The target was stage V sporulation protein S from Moorella, or possibly one domain of it. Its site was a largely hydrophobic surface where a helix lies alongside beta strands.

Target sequence: MDVLKVSASTDPSKLSGAISAVVRGSGEVAVTAMGAQAVFNAVRGIAIARGRALVEGSDFDVKFMFRPLRLDGGDRERSAIKFVVKKVDAAAE

The starting binder was a 63-residue miniprotein that laid two helices against this surface: RLSERDARFVFRLLSRIRRELREEAGEEGGEEREIFEEEFEEIFAAAWEFVKEEDPDLPALLA

Predicted complex (target, then binder):
């Protein structure tokens, strides 16, 4: 499963494009965000991508989990969220 | 500007995260967790104010 990393400076619109592309190809994507601003950016990117998927007849099933992550260098753990986004059919028919 | 549909989704997902963050407060955490919780509450409050400006009735439906 592909993983997209999100930061406080990530553009949600560009992120949504990346989410849509990966989900179109494999049906799922993981999104990791460290820190509250990054989490907000991730949620916005997922929402935009979901809106696009709805137009195409799909929806997203979104799960999340809190994960401690080590920063590069390994001396501190920071709180992070990992989102798992899976494409599902919006309609039975 | 987010559509009402997208704003509703954002707020509901943030609300789920906020609830689980509070429920998983236990012996874990320390200073780093408390800072994250504080920052998240500020972002949540800002998102709520943004949603109210887009659709004054929407926050009541999502609460």
């Amino acid at each position: 499963m592909d993983v997209l990393k999100v930061s406080a400076s990530t553009d949600p619109s560009k992120l949504s494009g990346a989410i849509s592309a990966v989900v179109r190809g494999s049906g799922e994507v993981a999104v990791t965000a460290m820190g509250a601003q990054a989490v907000f950016n991730a949620v916005r990117g997922i929402a935009i991508a979901r809106g696009r998927a709805l137009v195409e007849g799909s929806d997203f099933d979104v799960k999340f989990m809190f994960r401690p992550l080590r920063l590069d260098g390994g001396d501190r753990e920071r709180s992070a969220i990992k989102f798992v986004v899976k494409k599902v059919d919006a309609a039975a028919e | 500007r987010l559509s009402e549909r997208d704003a509703r989704f954002v707020f509901r997902l943030l609300s789920r995260i906020r609830r689980e963050l509070r429920e998983e407060a236990g012996e874990e955490g320390g200073e780093e967790r408390e800072i994250f919780e504080e920052e998240f509450e500020e972002i949540f409050a800002a998102a709520w104010e943004f949603v109210k400006e887009e659709d004054p009735d929407l926050p009541a439906l999502l609460a």

The structures and binding effects described here were inferred by computation, not observed in experiments. A script made each new design by editing the working design, the highest-ranked one up to that point.

The first design changed I to K at position 17, in the binder's first helix, where isoleucine nestled among target F64, F66, I81 and F83. It ranked far lower, and no reliable binding pose emerged. Burying a charge among these oily strand residues was probably too costly.

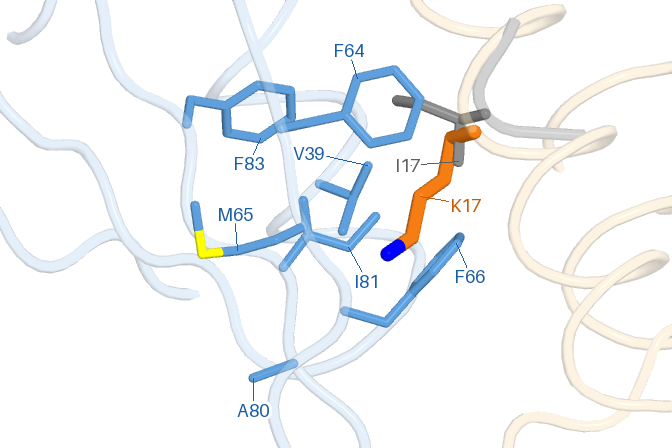
I to K at position 17, overlaid on the earlier pose, with the old side chain gray, the new one orange and target residues, including F64, F66, I81 and F83, blue. Dashes in these pictures mark polar contacts in a single prediction; the description keeps to bonds found in a majority of the models.

In the second helix, F to L at position 36 replaced a ring that touched target G35, V39 and S79. The ranking was about the same, and the edit was dropped. Leucine only grazed S79, suggesting that the ring's contacts were dispensable in this setting.

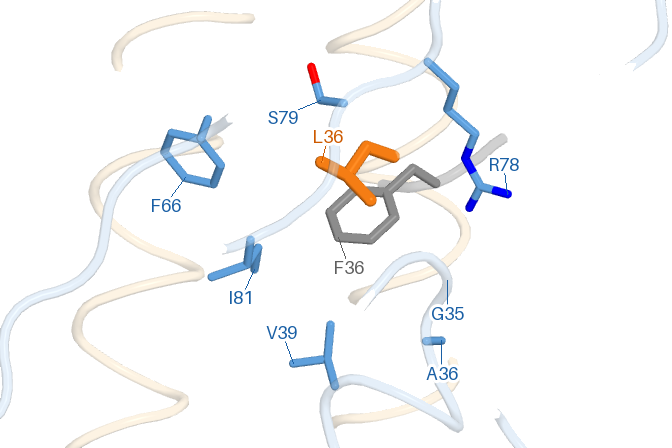
F to L at position 36, near target G35, V39 and S79.

Next came E to K at position 24, where the first helix rested against target F66. This design ranked about level and was not kept. Lysine also lay against F66, so the contact may have relied on the side chain's carbon stem more than its charge.

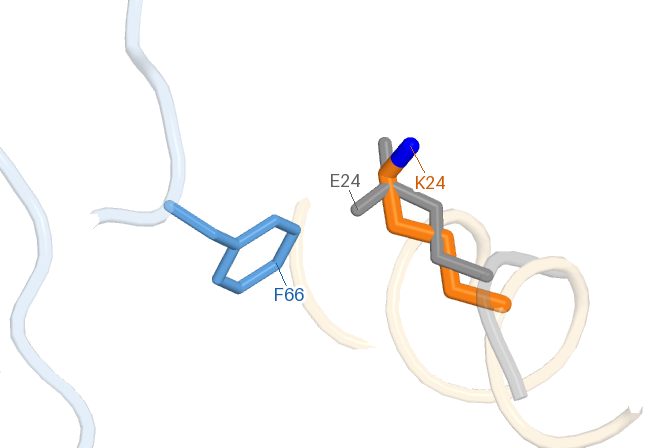
E to K at position 24, beside target F66.

Two first-helix edits followed, D to E at position 6 and R to L at position 16. The aspartate had touched target A47, while the arginine met target F64 and hydrogen-bonded to the backbone of V62. The ranking hardly moved, and neither edit was retained. E6 reached target I48, and L16 held on to F64 without the hydrogen bond. Either that bond mattered little or the changes offset each other.

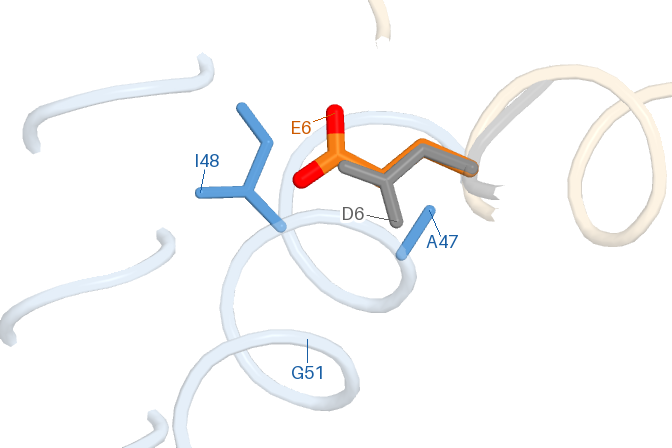
D to E at position 6, with target A47, I48 and G51.

E to F at position 39 replaced a second-helix glutamate that only brushed target A36. The result ranked higher and became the working design. The ring settled against target G35, A36, V39, F66, S79 and I81, apparently filling a hydrophobic space between helix and strands. The binder also shifted, bringing its F36 onto target F66 and its L21 onto target F64.

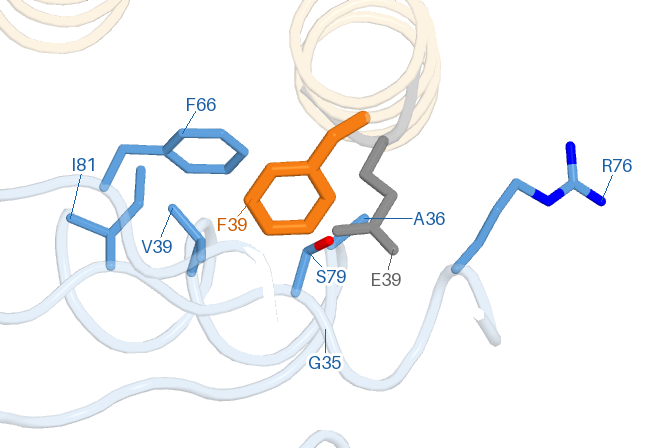
E to F at position 39, with the old binder overlaid on the new pose, near target G35, A36, V39, F66 and I81.

Back in the first helix, V to F at position 10 enlarged a residue that sat against target F40, V43 and R44. It ranked lower. The ring found no new partners, and binder F39 lost its contact with target F66, perhaps because the added bulk disturbed the fit.

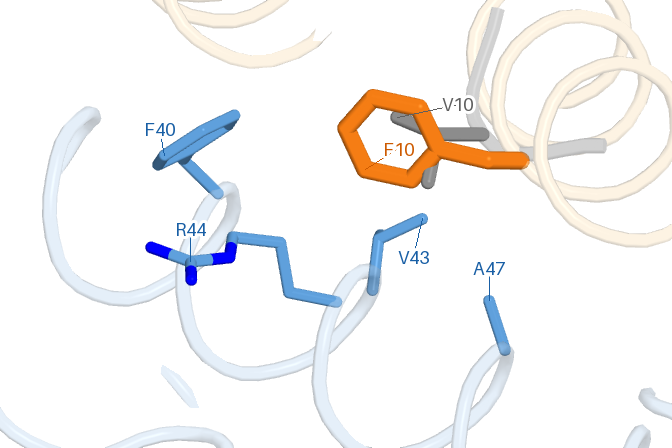
V to F at position 10, with target F40, V43, R44 and A47.

Another design paired L to Q at position 13 with I to T at position 35. The leucine, in the first helix, spanned target V43, V62 and F64, while the isoleucine, in the second, skimmed target S79. The pair ranked far lower. Q13 kept only V43, and T35 made no lasting contact. A polar group in the hydrophobic center was the likelier cause, though neither edit was tested alone.

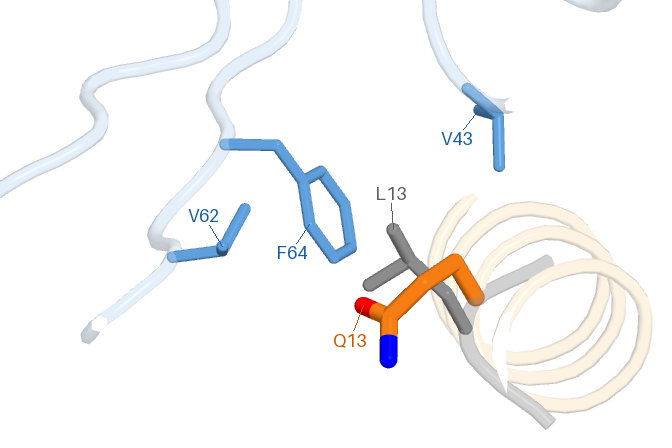
L to Q at position 13, facing target V43, V62 and F64.

E to I at position 20 came with E to W at position 42, one in each helix. The former glutamate leaned on target F64, and the latter just reached target A36. This design ranked far lower and had no dependable pose, leaving no contacts to explain the fall or single out either edit.

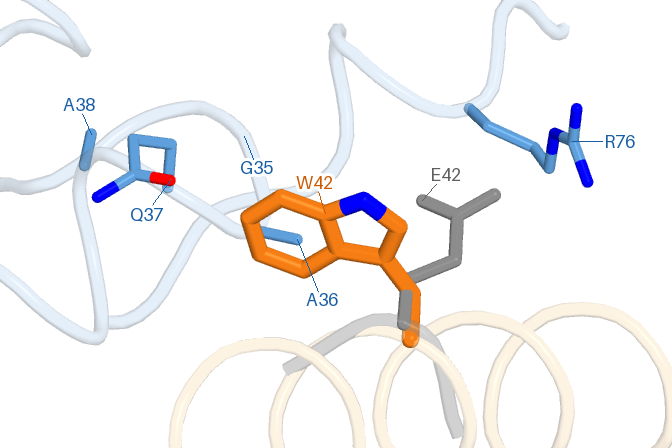
E to W at position 42, overlaid on the earlier pose near target G35, A36 and Q37.

D to E at position 6 then returned alongside I to A at position 35. The old residues lightly touched target A47 and S79, respectively. The ranking stayed about even, so the working design stood. E6 met target I48, A35 grazed target E77, and target F66 gained binder E24 but lost binder F39, possibly an even trade.

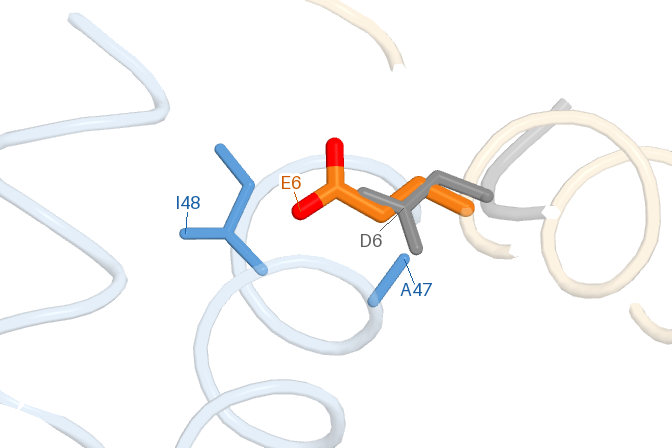
D to E at position 6, next to target A47 and I48.

F to A at position 36 shortened the second-helix residue that had rested on target F66 since the pose shifted. The design ranked lower and was set aside. Alanine held no steady contact with the target, and binder L21 slipped off target F64. Leucine had been tolerated here in the earlier pose, so the position probably needed some hydrophobic bulk, though not necessarily a ring.

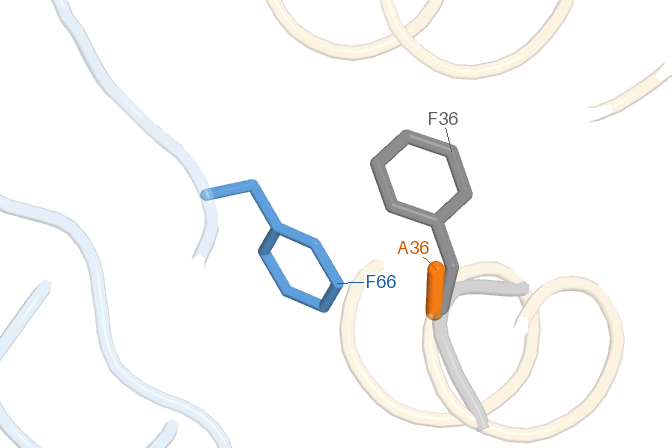
F to A at position 36, beside target F66.

The following design carried only I to A at position 35, trimming the side chain that skimmed target S79. It ranked higher and became the working design. Alanine had no stable contact itself, but binder E24 and E42 settled onto target F66 and A36, respectively, while binder F39 left F66. Less bulk may have let the helices seat better, a benefit that the edit at position 6 had perhaps masked earlier.

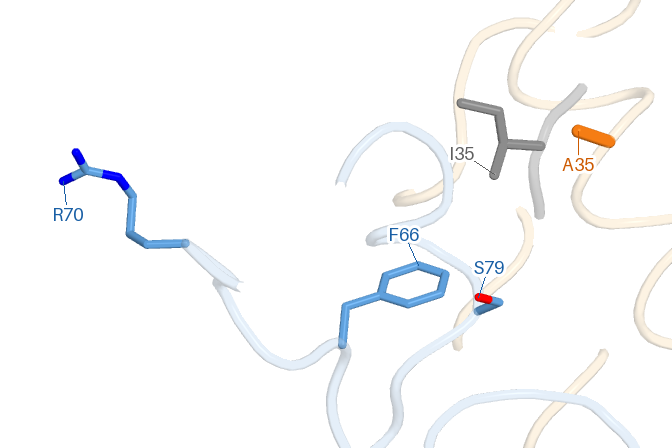
I to A at position 35, with target F66, R70 and S79.

L to Y at position 21 changed a first-helix leucine that lay across target F64, M65, F66 and I81. This one ranked lower. Tyrosine kept only F66, and although binder I17 regained target F66 and I81, binder A25 and F40 lost their contacts with those residues. The longer, rigid side chain with its polar tip seemed to fit the strands less well than leucine.

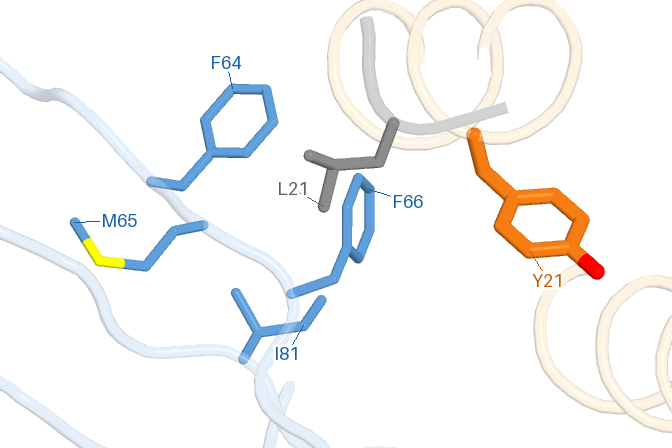
L to Y at position 21, facing target F64, M65, F66 and I81.

V to I at position 10 was then combined with A to I at position 46. The valine sat on target F40 and V43, while the alanine, in the second helix, only brushed target Q37 and F40. Together they ranked higher, and both entered the working design. I10 touched target V43, R44 and A47, and I46 covered target A36, Q37 and F40. These branched hydrophobic side chains plausibly filled spare room along the target helix, with isoleucine fitting at position 10 where phenylalanine had not. The share owed to each edit remained unknown.

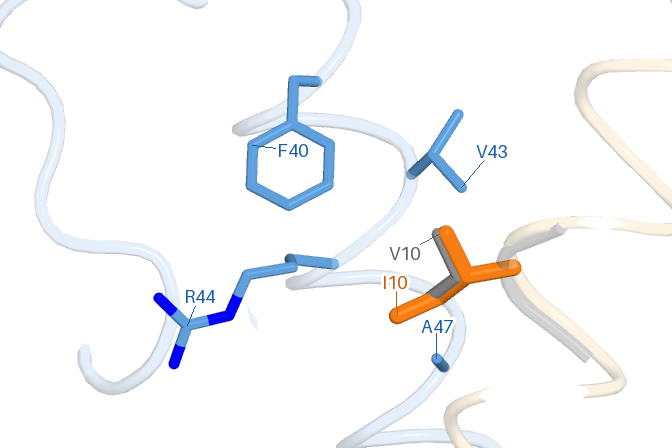
V to I at position 10, against target F40, V43, R44 and A47.

Next were E to R at position 38, in the second helix, and A to Q at position 63, at the binder's tail. Neither old residue had a consistent contact with the target. The design ranked higher, and both edits were carried forward. The new residues also stayed clear of the target, so the contacts did not explain the gain. One possibility was that arginine eased repulsion within the binder's glutamate-rich helix, but the edits were never separated.

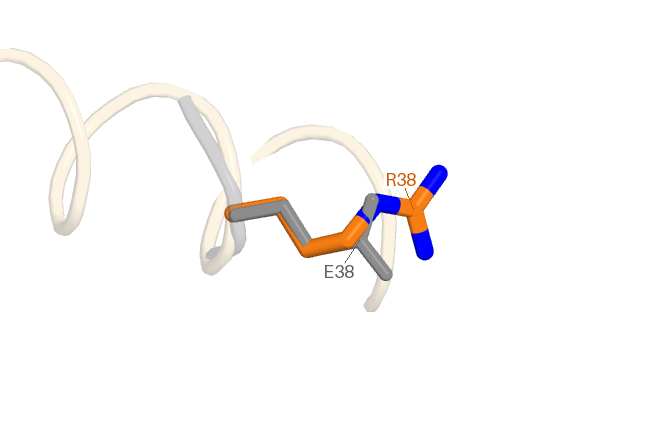
E to R at position 38, with no target residue near enough to be drawn.

A to P at position 47 replaced a second-helix alanine that lay against target F40. It ranked far lower. Proline lost that contact, and the changes spread to the first helix, where L21 left target F64 and M65 and A25 left target F66, despite new contacts from binder I17. Proline cannot donate the backbone hydrogen bond that a helix relies on, so it probably distorted the binder.

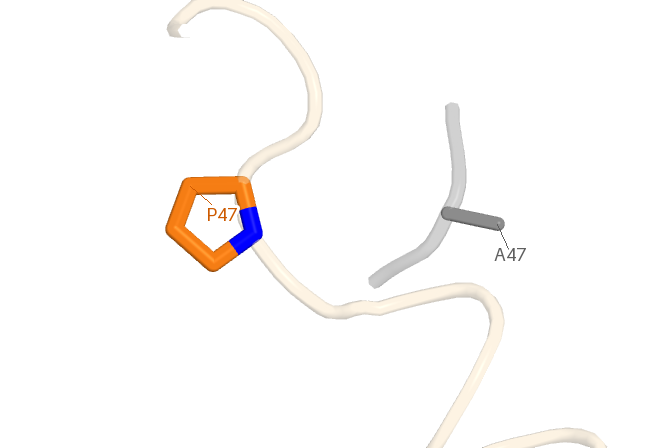
A to P at position 47, with the old binder overlaid on the new pose and no target residue close enough to show.

E to D at position 4 accompanied L to A at position 21. The glutamate had no regular partner on the target, whereas the leucine covered target F64, M65 and F66. The result ranked far lower. D4 remained out of contact, and A21 reached only F66. Although binder I17 and F39 picked up contacts, the missing bulk over the strands was the most plausible cause, with the caveat that two residues changed.

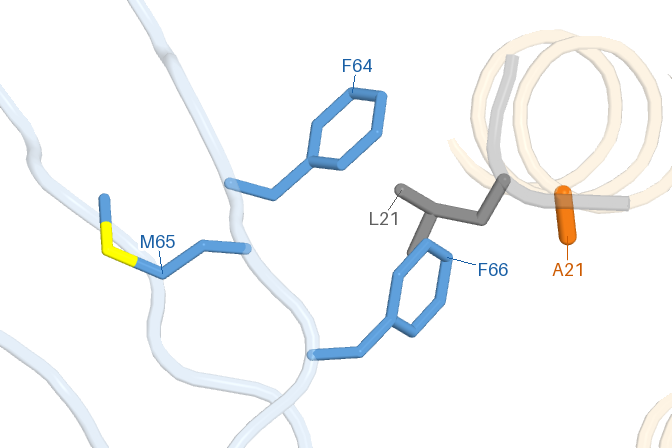
L to A at position 21, near target F64, M65 and F66.

S to K at position 15 came with L to S at position 21, both in the first helix. The old serine made no sustained target contact, and the leucine again lay on target F64, M65 and F66. This pair also ranked far lower. K15 stayed off the target, S21 merely grazed F64 and F66, and binder L13, E24 and A25 each lost a contact with those rings. The edit at position 21 was not isolated, but a small polar residue there probably loosened the helix from the strands.

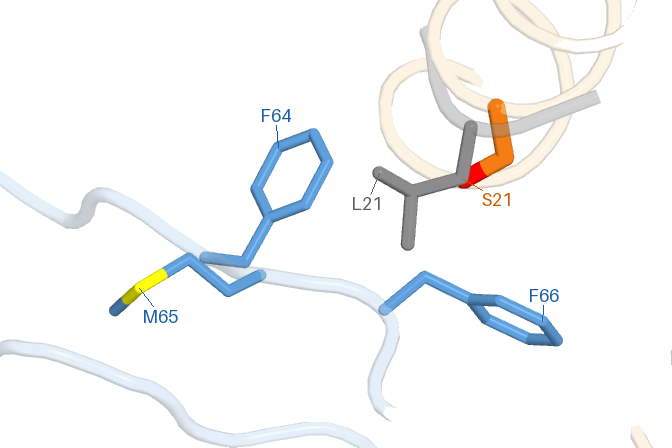
L to S at position 21, with target F64, M65 and F66.

The best design overall was the one that added R38 and Q63 to the earlier F39, A35, I10 and I46. It ranked far higher than the starting binder, and its interface was predicted with confidence.

Final sequence: RLSERDARFIFRLLSRIRRELREEAGEEGGEEREAFERFFEEIFAIAWEFVKEEDPDLPALLQ

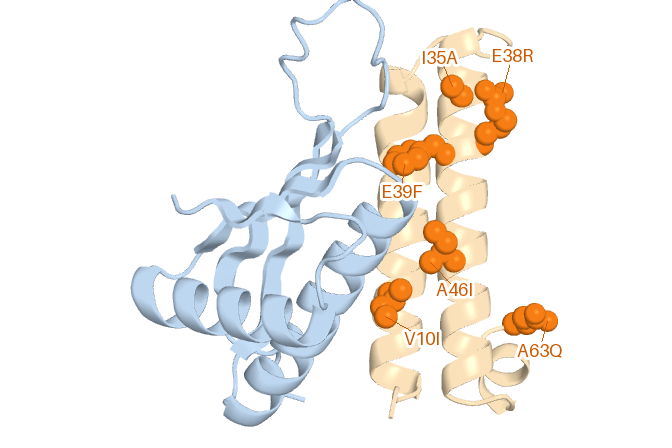
The whole final complex, with the target pale blue, the binder pale orange and side chains that differ from the start as orange spheres.

The predictions favored a binder that covered both the target's helix and its strands with well-fitted hydrophobic side chains. In the binder's first helix, L13, I17 and L21 appeared to carry the interface, lying across target V43, V62, F64, M65, F66 and F83. Medium-sized aliphatic residues suited these positions, and a branched one such as isoleucine suited position 10. Binder F9 extended the cover to target I46, A47 and R50, though it was never edited.

In the second helix, the predictions favored an aromatic ring at position 39 beside target G35 and A36, a sizable hydrophobic residue at 36 and a small one at 35. Isoleucine at 46, against target A36, Q37 and F40, was favored in combination with I10. Positions 6, 16 and 24 seemed more forgiving. The changes to avoid, by these predictions, were charged or polar residues in the hydrophobic center, much smaller side chains at 21 or 36, bulky rings at 10 or 21, and proline within a contacting helix.